# Editing a minibinder against a peptidase M15B domain

A phenylalanine on a target loop offers its aromatic ring to the binder, with a valine on one side and an aspartate and an arginine on the other. The target is a peptidase M15B domain-containing protein from a Gammaproteobacteria bacterium, and the binder has 69 residues.

Target sequence: MSKERVFRSVAESNVIVELHQKLGIPADYAARTGLVQQRTPDDLVDIGVDVFDRPQRLRMEAATAWAGLVEAASLDGVTVQLVSAYRSFEYQVDLIQRKVEAGESIREILTRIAAPGYSEHQGGCAVDVTSPGSDSLTELFEETQAFRWLVASAVDHQFVLSYPRSNPYGVVFEPWHWCYQPIE

Starting binder sequence: MKKRFREFLESNTPEQLKSFFAGVLDREGGAAFFSREERREIRRSMRAIGLTPDSPLYAAFFADDDDEE

The predicted pose of the binder on its target:
Amino acid sequence: MSKERVFRSVAESNVIVELHQKLGIPADYAARTGLVQQRTPDDLVDIGVDVFDRPQRLRMEAATAWAGLVEAASLDGVTVQLVSAYRSFEYQVDLIQRKVEAGESIREILTRIAAPGYSEHQGGCAVDVTSPGSDSLTELFEETQAFRWLVASAVDHQFVLSYPRSNPYGVVFEPWHWCYQPIE
Amino acid sequence: MKKRFREFLESNTPEQLKSFFAGVLDREGGAAFFSREERREIRRSMRAIGLTPDSPLYAAFFADDDDEE
Repeated sequence: MSKERVFRSVAESNVIVELHQKLGIPADYAARTGLVQQRTPDDLVDIGVDVFDRPQRLRMEAATAWAGLVEAASLDGVTVQLVSAYRSFEYQVDLIQRKVEAGESIREILTRIAAPGYSEHQGGCAVDVTSPGSDSLTELFEETQAFRWLVASAVDHQFVLSYPRSNPYGVVFEPWHWCYQPIE
Repeated sequence: MKKRFREFLESNTPEQLKSFFAGVLDREGGAAFFSREERREIRRSMRAIGLTPDSPLYAAFFADDDDEE
């Protein structure tokens, strides 16, 4: 048991290092950004559909908390809608690969999109959100009733804003990105 | 029919939807990250709000669509 978990962790890290090298991601990426390496969870559960009617998943604890958050928002007259949740490691690789192929620099990509292995969406605890009659996935989400509700209330459900203005991670401000913080 | 997506589209102005799709392109990627059925619905929605295949957002969203239709 213990030996197998250590082996899986080392093998996962070697795959990440090789892939980062192929994508042009600096070897010191984690140290420079302070972003936490994510593990693919083994307890993903369905949380319903996003605004595109695609099925989405979160880790079990995050899923329970997310349901509570959405219900609490609804009781306060606020509709919080899902845009995305769990994204696999392979999804993140493909997303970045396609942007590089489209001519975007890896340095610029990494200010908006975490490197493979470092996206909170891979950890199964992060959601990107929107609301009806409002803009989402841009900084204008900050001006919405939904964002104001989340700032006041999301922490009561263990969700935090991961990338506020002036964050130390080198990531742009993302008012749509909220992440469940597991209880120790 | 995609009831949740249709309701979302109806809840937003054309300008809000343009901003939304630009955000999707930037954060989730373009057409390749959606099913063929979803791509068809997105194309229909973009045309309904006045985007054409030569509009910058439309063209960028579908630039790497291997299921060329």

That phenylalanine is target F52, and binder F5, F20, V24, F34 and I42 gather around it. Nearby, the binder's second helix reaches a polar region containing target R87, K99, R112 and D128.

Nothing here has been tested at the bench: the structures and all changes in binding are a model's predictions. Each design makes one edit to the binder and is compared with the running best, initially the starting sequence.

## D64->L

Predicted affinity is much lower with D64->L. D64, in a loop near the binder's C-terminus, forms a salt bridge with target R98. Leucine has no charge to offer the arginine, and the variant cannot be placed reliably on the target. The lost pairing is a plausible cause.

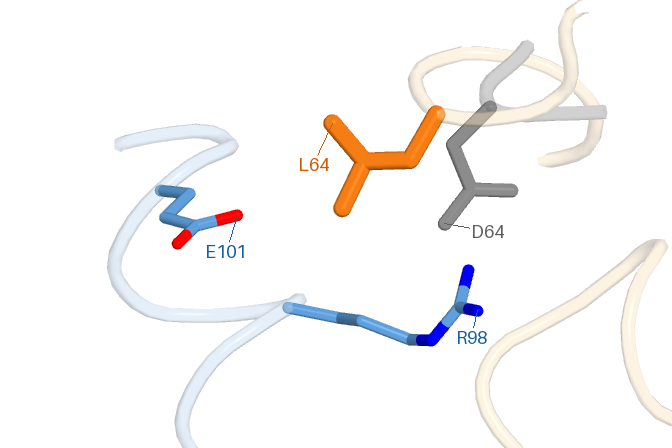
D64->L near target R98 and E101, with the old side chain gray, the new one orange and target residues blue. The close-ups each come from a single predicted structure, whose polar contacts are dashed; some don't hold up in repeat predictions, and the text doesn't count them.

## D26->Q

D26->Q makes predicted binding far weaker. In helix 2, D26 lies against target R112 and forms a salt bridge with it, while its backbone hydrogen-bonds to K99. The glutamine variant has no dependable pose, suggesting that a neutral amide cannot replace a carboxylate between these basic residues.

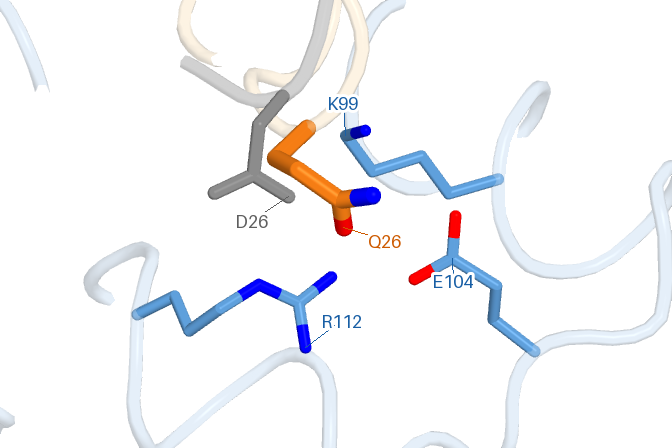
D26->Q, overlaid on the earlier design's pose, with target K99, E104 and R112.

## L25->R

With L25->R, predicted affinity falls sharply. L25, in helix 2, hydrogen-bonds to target K99 through its backbone, which arginine could also do. Yet the variant's position on the target is uncertain. A positive charge near K99 may be unwelcome, or leucine may help shape the helix.

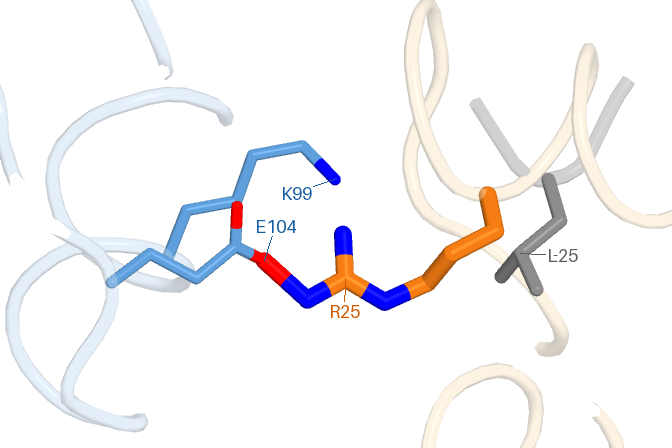
L25->R beside target K99 and E104.

## K3->H

Predicted binding is weaker after K3->H. K3, in helix 1, only grazes target D53, and the histidine variant has no well-defined pose. Lysine may supply some attraction to the aspartate, but so marginal a contact explains little.

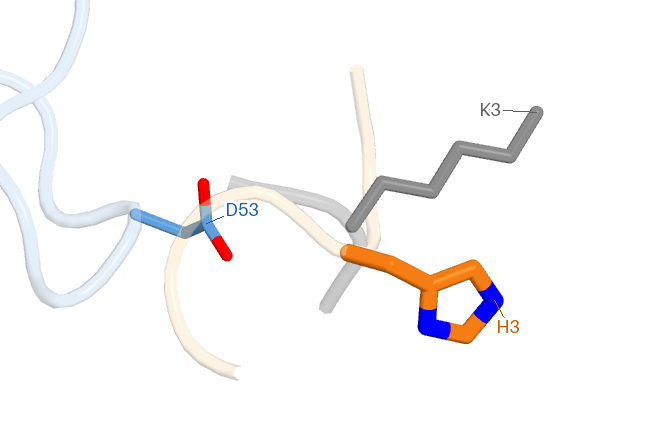
K3->H near target D53.

## R27->Q

R27->Q gives higher predicted affinity. R27, in helix 2, packs against target R112 and W176 and hydrogen-bonds to the R112 backbone, but it also brings two positive charges together. Glutamine gives up the R112 contacts while keeping the W176 packing and a backbone hydrogen bond to R87. Elsewhere, binder S19 now meets target D135, and binder V24 meets L137.

Relief of charge repulsion probably outweighs the lost contacts. The edit is carried forward into the running best.

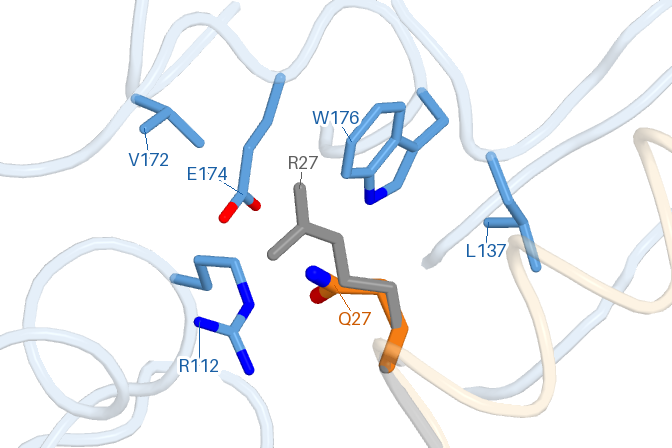
R27->Q among target R112, L137, V172, E174 and W176.

## E38->H

For E38->H, predicted binding is much weaker. E38, in helix 3, rests against target R54, and with histidine no trustworthy pose emerges. Even without a salt bridge, the glutamate's charge may suit the neighbouring arginine better than a mostly neutral ring does.

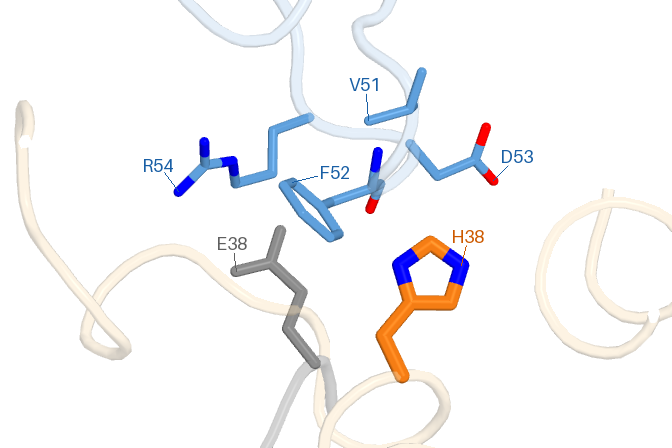
E38->H with target V51, F52, D53 and R54.

## S19->A

Predicted affinity drops steeply with S19->A. In the running best, S19 of helix 2 touches target D135. Alanine removes only the hydroxyl, yet the binder's placement becomes uncertain. A polar group may be preferred beside the aspartate, though this contact hardly accounts for so large a change.

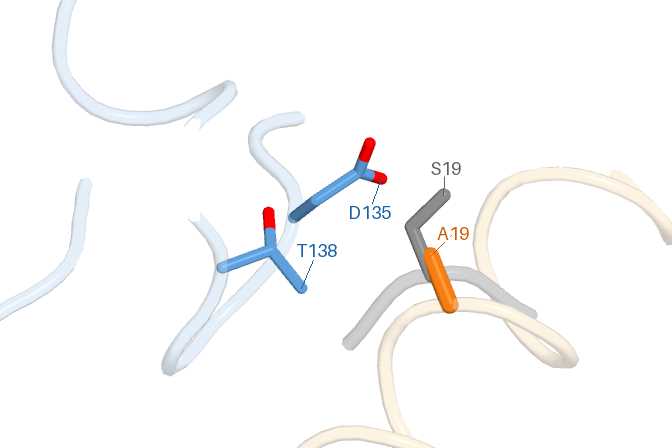
S19->A near target D135 and T138.

## I42->S

I42->S leaves predicted binding far weaker. I42 extends from helix 3 to pack against target F52, and the serine variant lacks a reliable pose. A small polar side chain probably leaves a gap in the hydrophobic cluster around the ring, which could also loosen the binder's own fold.

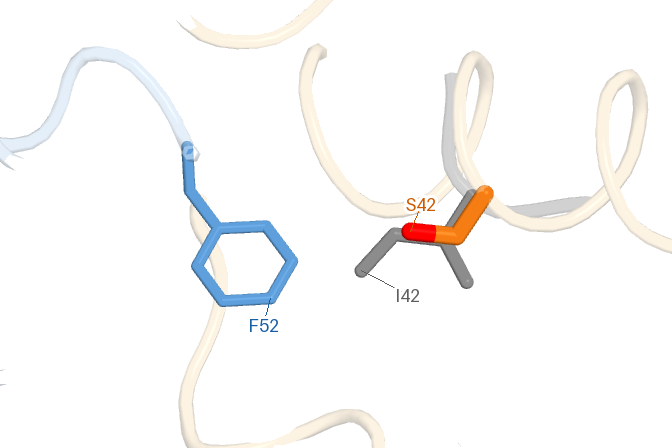
I42->S, overlaid on the earlier design's pose, with target F52.

## K2->R

Predicted affinity is lower with K2->R. K2, in the N-terminal loop, barely reaches target D53 in the running best. Arginine packs against D53 and hydrogen-bonds to it through the backbone, while binder V24 loses touch with target L137. The contacts do not clearly explain the decline, and they show that local gains need not improve the whole interface.

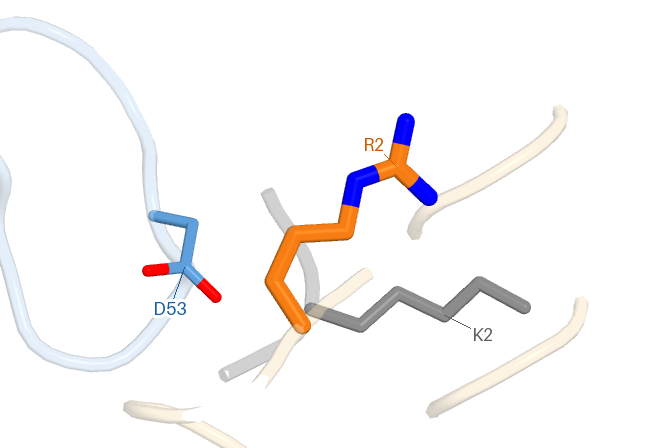
K2->R beside target D53.

## E15->M

After E15->M, predicted binding is substantially weaker. E15, in helix 2, just brushes target D135, and methionine makes no persistent target contact. Binder D64 gains packing against target R98. These small shifts leave the loss unexplained, although an effect on the binder's own structure is possible.

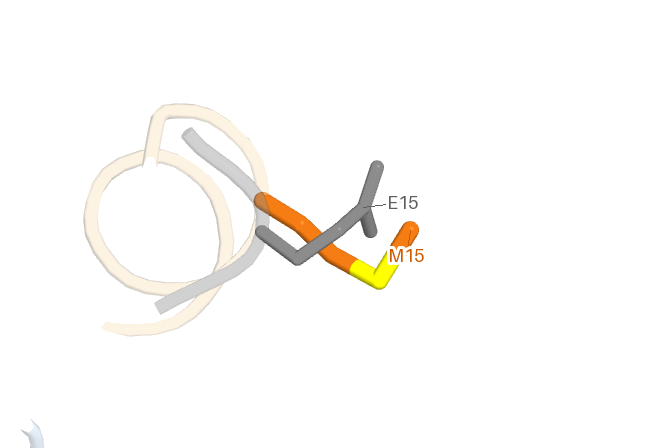
E15->M, with no target residue close enough to be drawn.

## E28->L

E28->L gives much higher predicted affinity. E28, in helix 2, hydrogen-bonds to target S84 and Y91, but its carboxylate lies close to that of D128. Leucine packs against S84 and R87 and retains the backbone hydrogen bond to Y91. Binder K2 gains packing against target D53, and binder R4 a hydrogen bond to the V49 backbone, while the S19 and V24 contacts with D135 and L137 disappear.

The likely lesson is that hydrogen bonds do not repay the cost of holding one acid beside another. Leucine fills the space without that charge, and it joins Q27 in the running best.

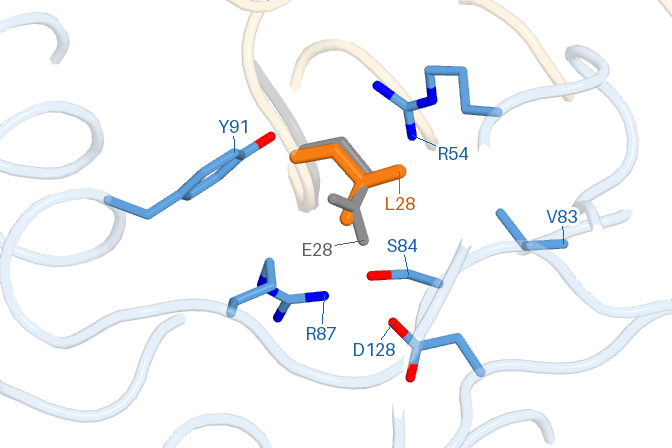
E28->L among target R54, V83, S84, R87, Y91 and D128.

## Q16->K

Predicted affinity is essentially unchanged by Q16->K. Q16, in helix 2, hydrogen-bonds to the backbone of target G133 and packs against G133 and S134. Lysine keeps the hydrogen bond and leans on D135 instead, while binder R4 loses its packing against D53. Either long hydrogen-bond donor seems to serve, and the running best keeps glutamine.

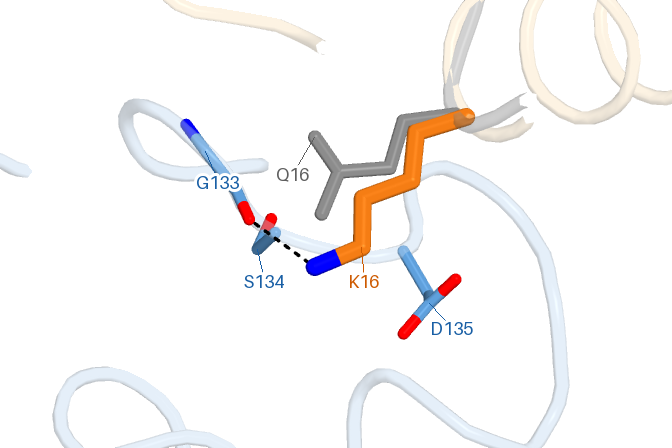
Q16->K along target G133, S134 and D135.

## F34->M

With F34->M, predicted binding is about as strong as before. F34, in the loop between helices 2 and 3, packs against target F52 and R54. Methionine holds on to F52 alone, suggesting that hydrophobic contact there matters more than an aromatic ring or the R54 contact. The edit is not carried forward.

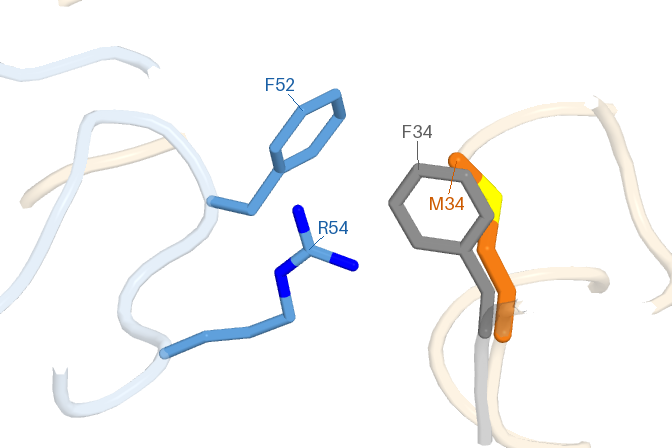
F34->M beside target F52 and R54.

## F33->N

F33->N makes little difference to predicted affinity. In the same loop, F33 lies across target Y91, D94, L95 and R98. Asparagine retains only the Y91 packing and adds a backbone hydrogen bond to R54, while binder A32 leaves R98. The new bond may compensate, or the broad aromatic contact may contribute less than it appears to. F33 stays in the running best.

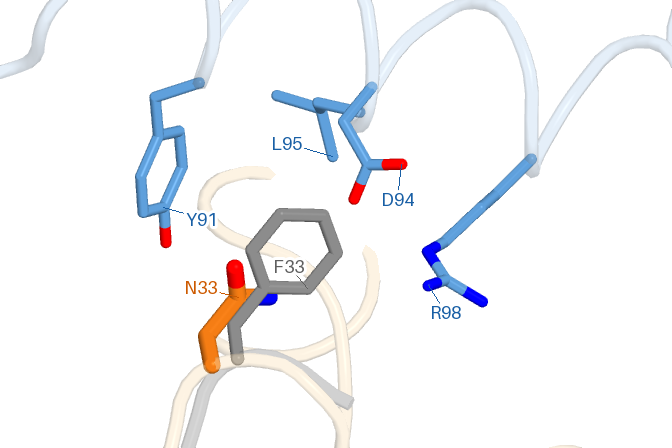
F33->N with target Y91, D94, L95 and R98.

## F34->Q

Predicted binding is far weaker with F34->Q. The packing against target F52 and R54 is lost, and glutamine finds no lasting contact. The loop rearranges: binder F33 leaves Y91 and D94 for F52, and binder A32 trades R98 for a backbone hydrogen bond to R54. Since the similarly sized methionine is tolerated, polarity is the likely problem.

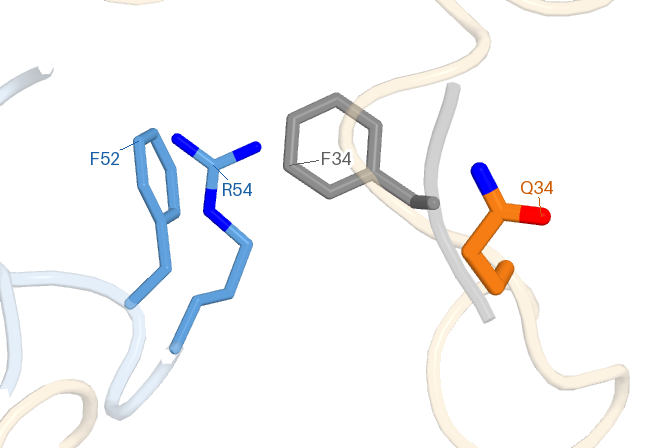
F34->Q near target F52 and R54.

## F20->W

F20->W brings much lower predicted affinity. F20, in helix 2, fits against target V51, F52, V83 and S136. Tryptophan keeps the latter three but exchanges V51 for T130, and binder I42 loses contact with F52. The larger ring appears to disturb the surrounding cluster.

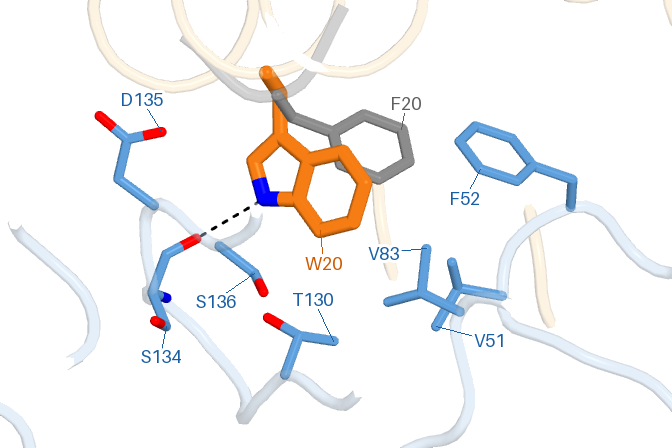
F20->W among target V51, F52, V83, T130, S134, D135 and S136.

## F20->I

Predicted binding is weaker for F20->I. Isoleucine touches target D135 and S136, giving up V51, F52 and V83. Binder Q27 and L28 gain contact with L137, but binder R4 loses V49 and I42 loses F52. With both a larger and a smaller replacement faring worse, this spot seems to favor phenylalanine's size and shape.

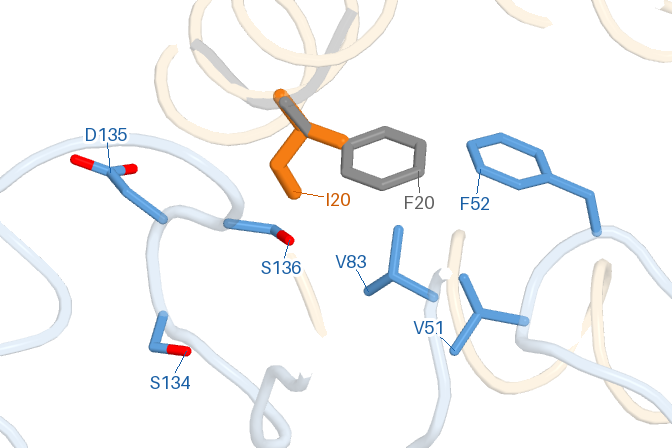
F20->I among target V51, F52, V83, S134, D135 and S136.

## Q27->D

Predicted affinity stays about level with Q27->D. Glutamine packs against target W176, whereas aspartate only skims R87, L95, R112, I113 and W176. Binder F20 gains contact with L137, but binder D26 loses its salt bridges to K99 and R112 and its R112 packing. Any benefit of the new negative charge may be offset by those losses. The running best keeps glutamine.

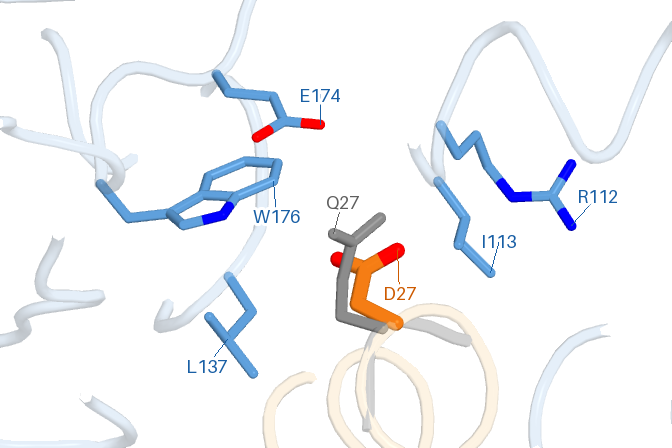
Q27->D among target R112, I113, L137, E174 and W176.

## The resulting binder

The best design overall carries R27->Q and E28->L. Its predicted binding is much stronger than that of the starting binder, and its interface is modelled with confidence.

Final binder sequence: MKKRFREFLESNTPEQLKSFFAGVLDQLGGAAFFSREERREIRRSMRAIGLTPDSPLYAAFFADDDDEE

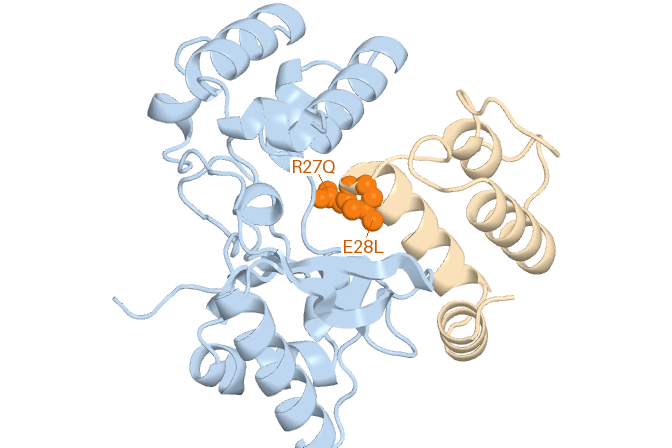
The final complex, with the target pale blue, the binder pale orange and side chains that differ from the start as orange spheres.

## What this target wants

The predictions favor a closely fitted hydrophobic cluster around target F52: phenylalanine at binder position 20, phenylalanine or methionine at 34, and isoleucine at 42. Polar replacements at 34 or 42, and tryptophan or isoleucine at 20, are best avoided.

They also favor keeping like charges apart. Binder position 28 does better with leucine than glutamate beside target D128, and position 27 does better without arginine beside R112, with glutamine and aspartate performing similarly. The binder's acids D26, E38 and D64 are worth keeping opposite target K99 and R112, R54, and R98, respectively.

There is more freedom at position 16, where glutamine or lysine can bond to the target G133 backbone, and at 33, which accepts asparagine. Light contact does not make a position safe to edit, however: the predictions prefer binder K2, K3, E15, S19 and L25 to the replacements tried.